A glycine sits in an exposed loop of the target, a bacterial virulence factor domain-containing protein, with no side chain to screen its backbone from a partner. The surrounding site includes helices bearing acidic and hydrophobic residues, and a strand with two tryptophans. The binder was a 94-residue helical minibinder. All structures and binding effects described here were computed, and none was measured.

Target sequence: MLYDRASCNHLNSRDTDLMAEYQILSWHEIPAQIRVKDDEGRVQFELSPRFQEKIDEEAMKRGLAGSDEYLEGWKWGKKVQREGSAKEVAEALRQELEAAFEQ

Starting binder: ESLEARVDAILSAFEDPGNSDYLYVRANLKEAYRVVMEEIKGVLSPKYRFRFLRPFGRIIQDVEDDEDAAEYAFDRLRKATRKILKDAEKEKNQ

In silico complex, binder last:
């Protein structure tokens, strides 16, 4: 059954409207921090230290310490909408990014 | 003079406590970055030079993204760099 309108008449439709907006702070393509907000609040945190360690290593390999190019590499990514509360989206995104680093 | 004192003097030279306009603070943070990184070049080991990049990159990007971050940016930067420099000075003095 594609959709059952009878099940839509239950009381609390607010649960189906939970959307969060997230951004990832990255240096070039290496993520470092996540921030997520919904209509109730926001969550911001750093990923595990290995991400920052990789950023440092790449910047030094490229000779960018002290250069404007190093600073220009830092960007907050595009705002992305994702279903769930800010806390739920933040934890899911953390797990996804940490797992992707392993690959 | 300790490297901490030299870096603090550089940051103080670029800080204007009477002007928290975010465009002004952003430009001064970028200039402070260039001067500090040149000052520590050849003095700090690569390990501590890597650590030194972190606060500059993150704090400057926060100011570019959020005007309200400008008011405390130099304070945040000073606290972060002091910690790194104290750890580095202890290691050199053993």
């Amino acid at each position: 059954m594609l959709y059952d309108r009878a099940s839509c008449n239950h009381l609390n439709s607010r649960d189906t409207d939970l959307m969060a907006e997230y951004q990832i702070l990255s240096w070039h393509e290496i993520p470092a921090q996540i921030r997520v907000k919904d209509d109730e609040g926001r969550v911001q945190f750093e990923l595990s230290p290995r991400f920052q360690e990789k950023i440092d290593e790449e910047a030094m390999k490229r000779g960018l310490a002290g250069s404007d190019e190093y600073l220009e590499g830092w960007k907050w990514g595009k705002k992305v909408q994702r279903e769930g509360s800010a806390k739920e989206v933040a934890e899911a995104l953390r797990q996804e990014l940490e797992a992707a680093f392993e690959q | 003079e300790s490297l901490e004192a030299r870096v603090d003097a550089i940051l103080s030279a670029f800080e204007d406590p009477g002007n928290s306009d975010y465009l002004y603070v952003r430009a001064n943070l970028k200039e402070a970055y260039r001067v500090v990184m040149e000052e520590i070049k050849g003095v700090l080991s690569p390990k501590y030079r890597f650590r030194f990049l972190r606060p500059f990159g993150r704090i400057i990007q926060d100011v570019e993204d959020d005007e309200d971050a400008a008011e405390y940016a130099f304070d945040r930067l000073r606290k972060a760099t002091r910690k790194i420099l104290k750890d580095a000075e202890k290691e050199k003095n053993q």

In the starting model, the binder's second helix laid Y33 and M37 against the target's A65–G66–S67 loop. Its third helix ran across the site, with F50 on target D56 and M60, Q61 on target L25, W74 and W76, and salt bridges from R54, R58 and D65.

## Mutant 1: position 33

With Y to E at position 33, the binder was predicted to grip the target worse. The tyrosine had hydrogen-bonded to the backbone of target G66 and S67 while packing on Y70 and L71. The mutant could not be placed reliably, but a carboxylate is presumably a poor substitute for a ring beside those hydrophobic groups. The start remained the running best.

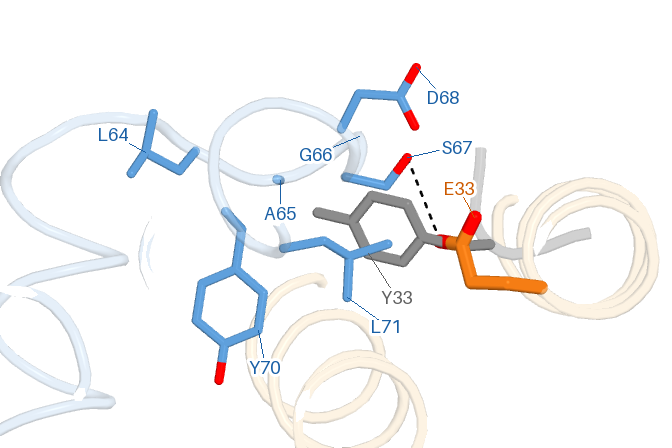
Y to E at position 33, with the old side chain gray, the new one orange and target residues, including G66, S67, Y70 and L71, blue. Throughout, dashed lines are the polar contacts of just the one model drawn; a bond that most other predictions lack is treated as absent in the text.

## Mutant 2: position 61

Under Q to R at position 61, predicted affinity went down, and the replacement was dropped. The glutamine had rested on target L25, W74 and W76. Arginine can stack on tryptophan, but no convincing complex emerged, so its length or charge may have been awkward here.

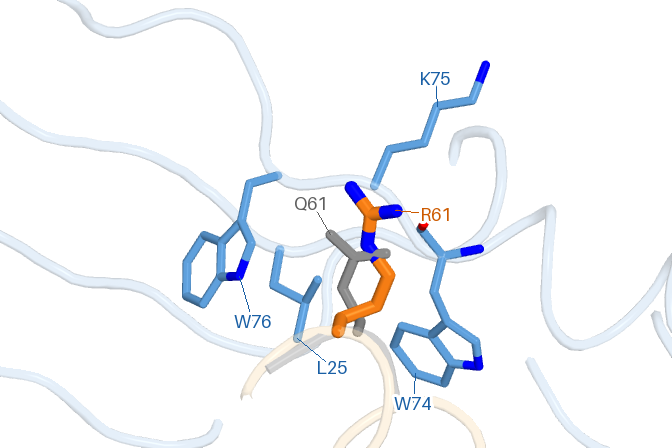
Q to R at position 61, beside target L25, W74, K75 and W76.

## Mutant 3: position 49

For R to E at position 49, the computed consequence was improved binding. Neither side chain made a lasting target contact from this spot on helix 3. Farther along, binder R58 picked up target L25, binder Q61 reached target K75, and binder D62 hydrogen-bonded to target W76. The benefit may therefore have been indirect. E49 was carried forward.

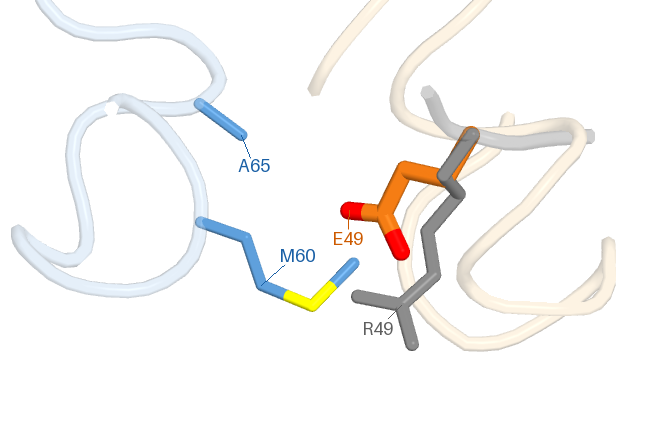
R to E at position 49, with target M60 and A65.

## Mutant 4: positions 30 and 53

Once K to P at position 30 and L to Q at position 53 were made, the binder was expected to grip more tightly than the running best. The proline, in helix 2, only grazed target L71, where the lysine had packed. In helix 3, the leucine had lain on target A65 and Y70; glutamine still packed on Y70 and added hydrogen bonds to the backbone of L64 and G66. An amide plausibly suits that exposed loop, though neither replacement was tested alone. Both were kept.

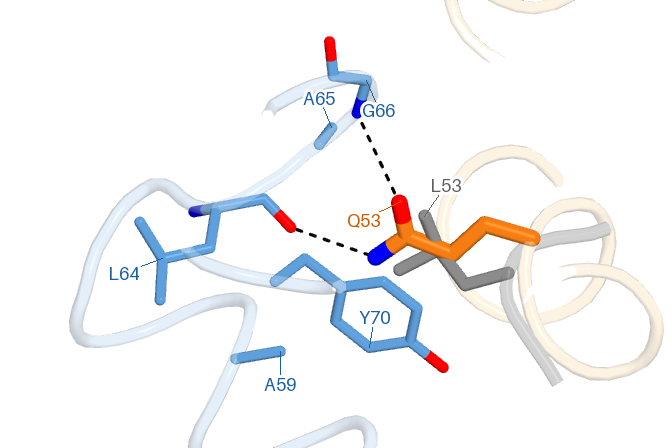
L to Q at position 53, among target L64, A65, G66 and Y70.

## Mutant 5: position 33

Against the running best, Y to H at position 33 lost heavily on predicted binding and was discarded. No dependable arrangement was found. Histidine is aromatic and can hydrogen-bond, but it was probably too short to bridge the target's loop backbone and L71 as tyrosine had.

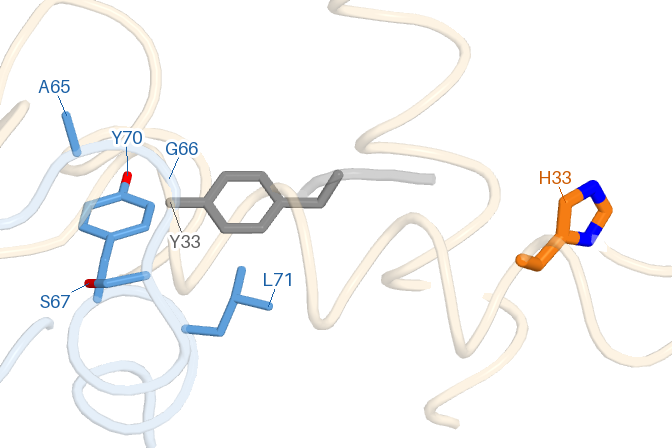
Y to H at position 33, laid onto the earlier design's pose near target G66, S67, Y70 and L71.

## Mutant 6: positions 49 and 50

When the binder underwent E to D at position 49 and F to Y at position 50, its complex was predicted to form far less readily. By now binder E49 touched target A65, and F50 nestled among target D56, A59, M60, L64 and A65. A hydroxyl may have been unwelcome in that mostly nonpolar patch, but with two replacements and no trustworthy model, the cause stayed open. Neither was kept.

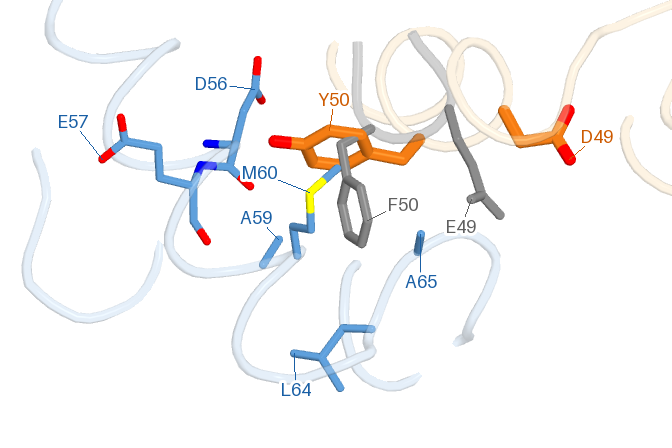
F to Y at position 50 and E to D at position 49, near target D56, M60, L64 and A65.

## Mutant 7: positions 50, 53 and 61

With F to M at position 50, Q to L at position 53 and Q to F at position 61, the modelled grip was far worse. Together they removed the ring on target M60, the amide bonded to the target loop, and the glutamine on target W76. The binder's placement became uncertain, and the loss could not be apportioned. All three were dropped.

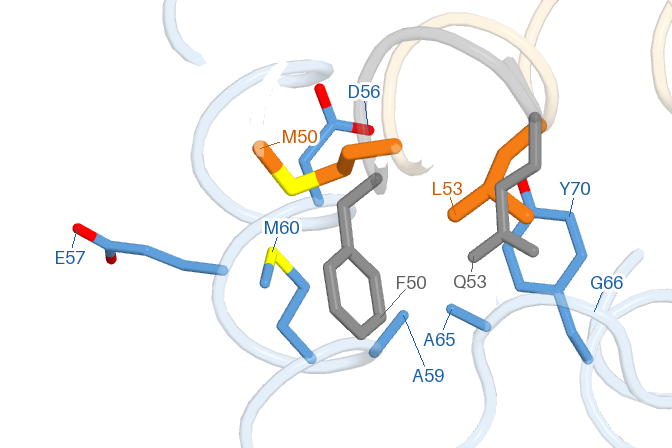
F to M at position 50 and Q to L at position 53, with target D56, M60, G66 and Y70.

## Mutant 8: position 37

Under M to Y at position 37, computed affinity fell sharply, so methionine stayed. From helix 2 it had lain against target A65 and G66. A flexible chain may follow that loop better than a rigid ring, although the mutant gave no reliable structure to check this against.

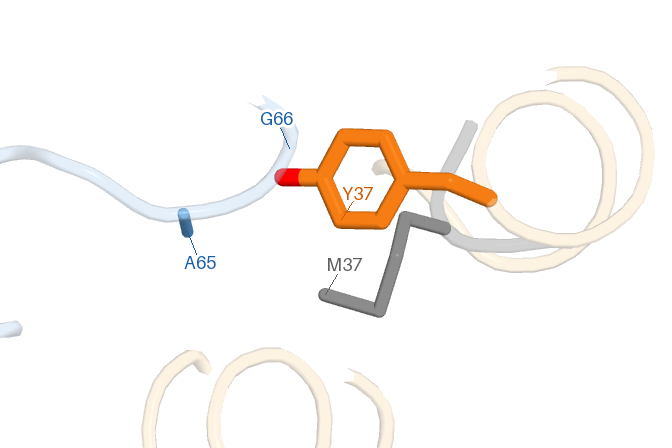
M to Y at position 37, opposite target A65 and G66.

## Mutant 9: positions 34, 50 and 53

For R to N at position 34, F to K at position 50 and Q to V at position 53, the predicted result was much weaker binding, with no settled docking geometry. The arginine had only brushed target G66 and D68 in the running best. Likelier suspects were a charge placed by target M60 and L64, and valine's inability to hydrogen-bond to the loop through its side chain. The running best stood.

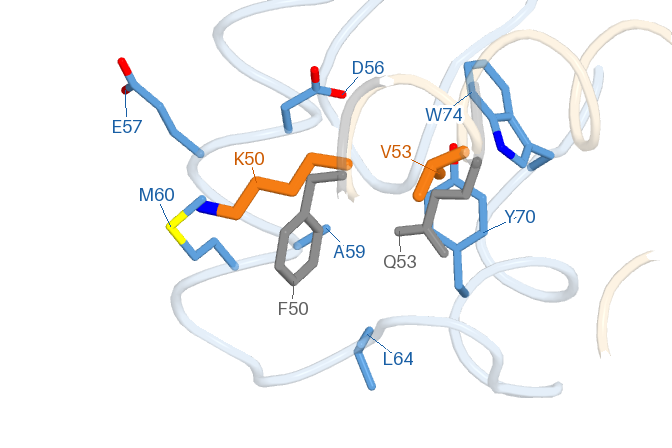
F to K at position 50 and Q to V at position 53, laid onto the earlier design's pose beside target D56, M60, L64 and Y70.

## Mutant 10: position 50

Once F to H at position 50 was made, the binder was expected to hold far more loosely than the running best, and it could not be positioned with confidence. This single replacement suggested that, in this design, a smaller, more polar ring could not reproduce the packing on target A59, M60 and L64. Phenylalanine was retained.

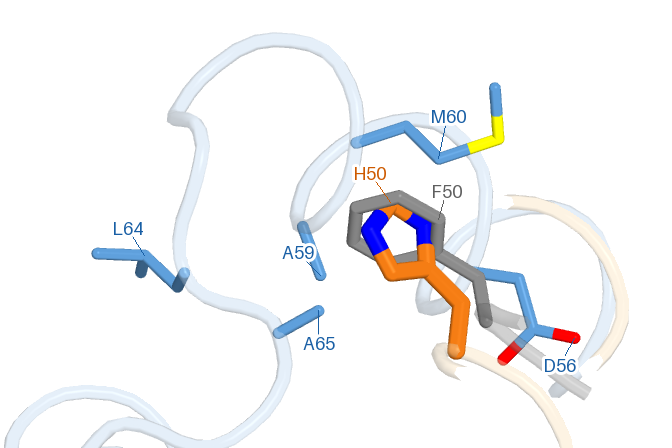
F to H at position 50, among target D56, A59, M60, L64 and A65.

## Mutant 11: position 58

Against the running best, R to S at position 58 won on predicted binding. The arginine, on helix 3, had made a salt bridge to target E46, hydrogen-bonded to Q52 and packed on Q33 and W74. Serine hardly reached the target, but binder Q61 left target W76 and bonded to the backbone of W74. Perhaps the arginine's contacts had not repaid the cost of desolvating and ordering it. S58 was carried forward.

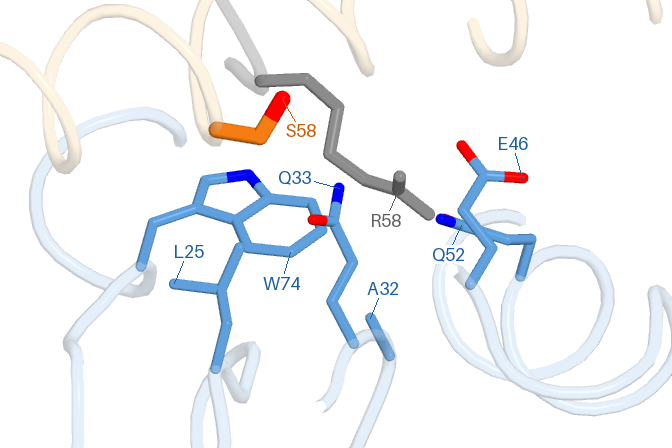
R to S at position 58, with target Q33, E46, Q52 and W74.

## Mutant 12: positions 17 and 50

When the binder underwent P to K at position 17 and F to N at position 50, the complex was computed to form much less readily. Position 17, in a binder loop, made no persistent contact either way. The asparagine touched target M60 and bonded to its backbone but gave up the rest of the patch, while binder Q53 and D62 lost hydrogen bonds to target L64 and W76, respectively. The pair was rejected.

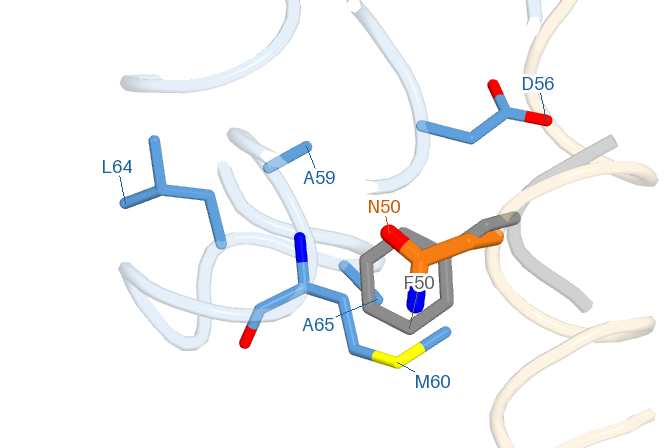
F to N at position 50, near target D56, A59, M60, L64 and A65.

## Mutant 13: position 50

With F to N at position 50 alone, the predicted grip was again far worse, so the previous loss had not required the lysine. Asparagine packed only on target M60, and binder Q53 again lost its bond to target L64. This design seemed to depend on phenylalanine's broad packing, and it went on unchanged.

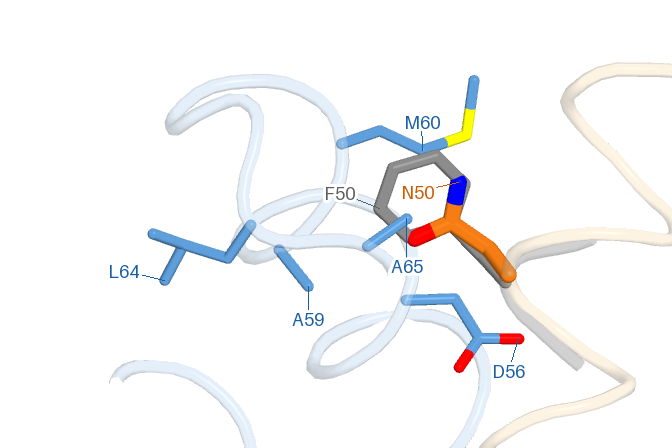
F to N at position 50, with target M60 and its neighbours D56, A59, L64 and A65.

## Mutant 14: position 37

Under M to Y at position 37, now alongside S58, expected affinity dropped steeply. The tyrosine did pack on target A65 and G66, but binder Y33, E49 and Q53 lost contacts with target S67, A65 and L64, respectively. The bulkier ring apparently disturbed its neighbours' fit around the loop, and it was not kept.

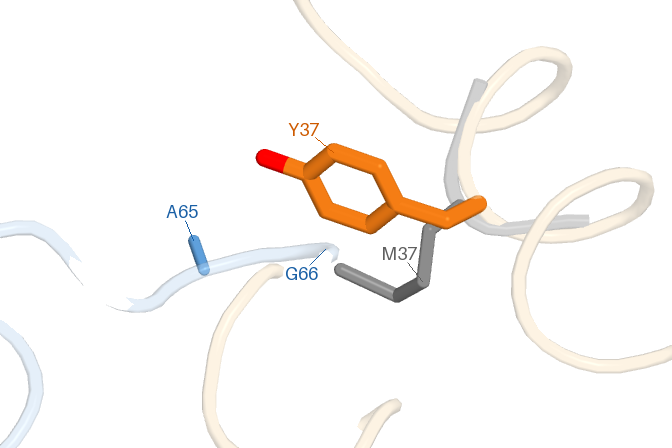
M to Y at position 37, beside target A65 and G66.

## Mutant 15: position 33

For Y to H at position 33, repeated in the S58 design, the computed effect was a large loss of binding. Once more no credible complex appeared, consistent with a need for tyrosine's reach to the backbone of target G66 and S67. Y33 stayed.

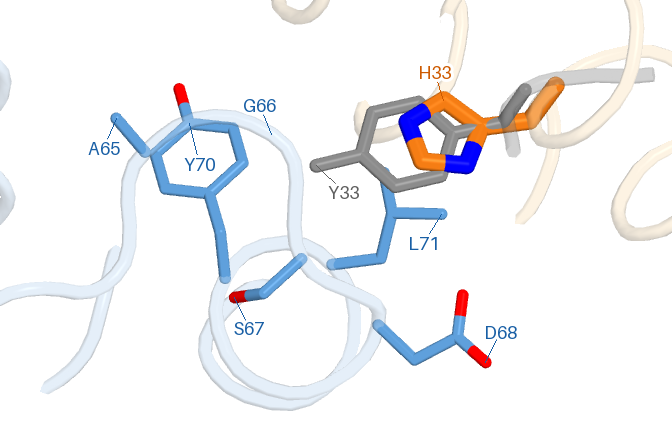
Y to H at position 33, near target G66, S67, D68, Y70 and L71.

## Mutant 16: position 57

Once G to M at position 57 was made, the binder was predicted to grip much more loosely than the running best. The glycine, on helix 3, had just skimmed target L71 and W74. The mutant's binding mode was unresolved, but a long side chain may have prevented the helix from approaching closely. Glycine remained.

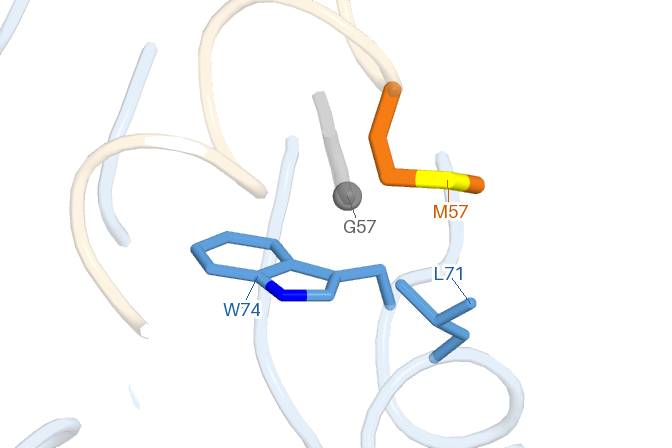
G to M at position 57, facing target L71 and W74.

## Mutant 17: positions 50, 55 and 61

Against the running best, F to N at position 50, P to A at position 55 and Q to A at position 61 together came out ahead on predicted binding. Binder N50 touched only target D56, A61 sat on target W74, and A55 had no consistent partner. Binder R54 gained target W74 and binder D65 bonded to target Q23, while binder M37 left the loop and Y33 lost target Y70.

Removing a proline may have regularized helix 3, and a small residue at 61 may have let it settle toward the strands. Since N50 alone had been costly, one or both alanines presumably compensated. All three were carried forward.

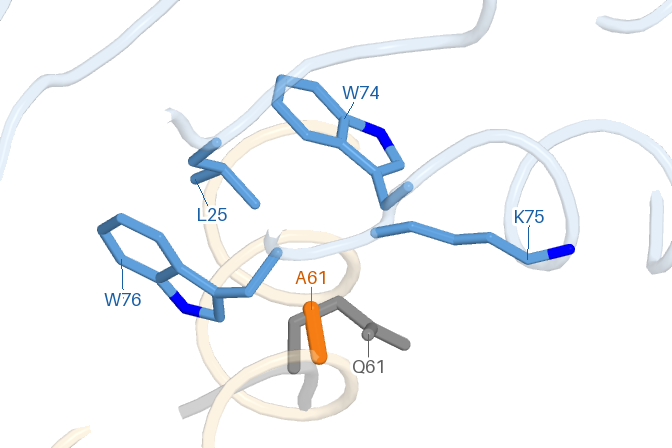
Q to A at position 61, with target L25, W74, K75 and W76.

## Mutant 18: positions 33 and 34

When the binder underwent Y to I at position 33 and R to K at position 34, its complex was expected to form far less readily. Lysine preserved arginine's salt bridge to target D68. Isoleucine kept target L71 but lost the backbone bonds to G66 and S67, and binder Q53 also let go of G66. That pointed toward position 33 without isolating it. Both replacements were dropped.

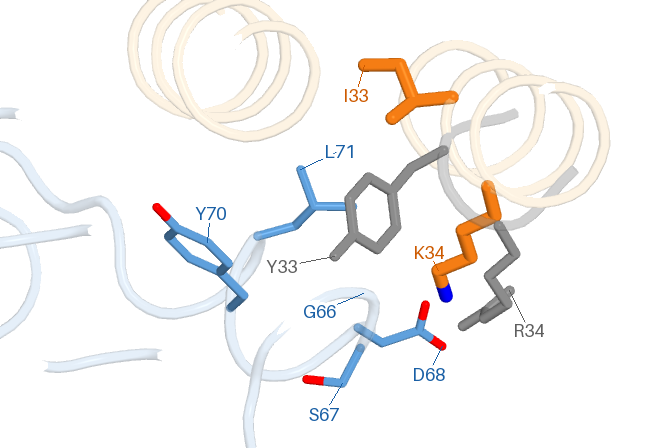
Y to I at position 33 and R to K at position 34, beside target G66, S67, D68 and L71.

## Mutant 19: position 61

With A to D at position 61, the binder was predicted to grip far worse, and no reliable placement was found. The alanine's methyl had rested on target W74, where a carboxylate would probably shed water without gaining a partner. Alanine was retained.

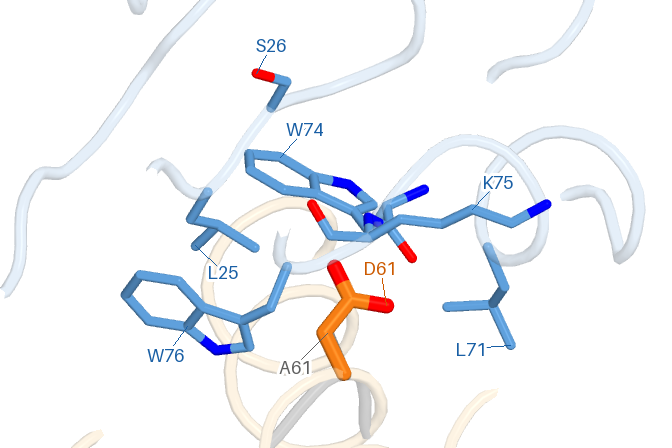
A to D at position 61, laid onto the earlier design's pose near target L25, W74 and W76.

## The final design

Mutant 17 was the overall best, with a confidently modelled interface and far better predicted binding than the start. It carried P30, E49, N50, Q53, A55, S58 and A61.

Final binder: ESLEARVDAILSAFEDPGNSDYLYVRANLPEAYRVVMEEIKGVLSPKYENRFQRAFGSIIADVEDDEDAAEYAFDRLRKATRKILKDAEKEKNQ

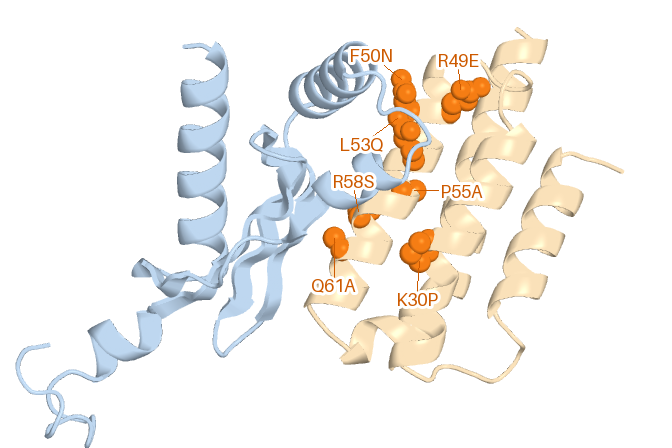
The final complex, with the target pale blue, the binder pale orange and the side chains that differ from the start as orange spheres.

## What this target wants

The predictions favor a binder that hydrogen-bonds to the target's backbone around G66. That means tyrosine at binder position 33, whose ring also covers target L71, and probably glutamine at 53, which also packs on target Y70. Complementary charges surround these in the favored model: binder R34 and R54 meet target D68 and D56, while binder D62 and D65 share target R35 and contact W76. Binder I60 adds hydrophobic packing on target L71.

Near target W74, the predictions favor small side chains: glycine at 57, serine at 58 and, in the combination tested, alanine at 61. Position 50 depends on context, with phenylalanine preferred alongside binder P55 and Q61, and asparagine accepted when both are alanine. The predictions argue against replacing Y33, adding a bulky ring at 37, putting a long side chain at 57, or placing either charge at 61.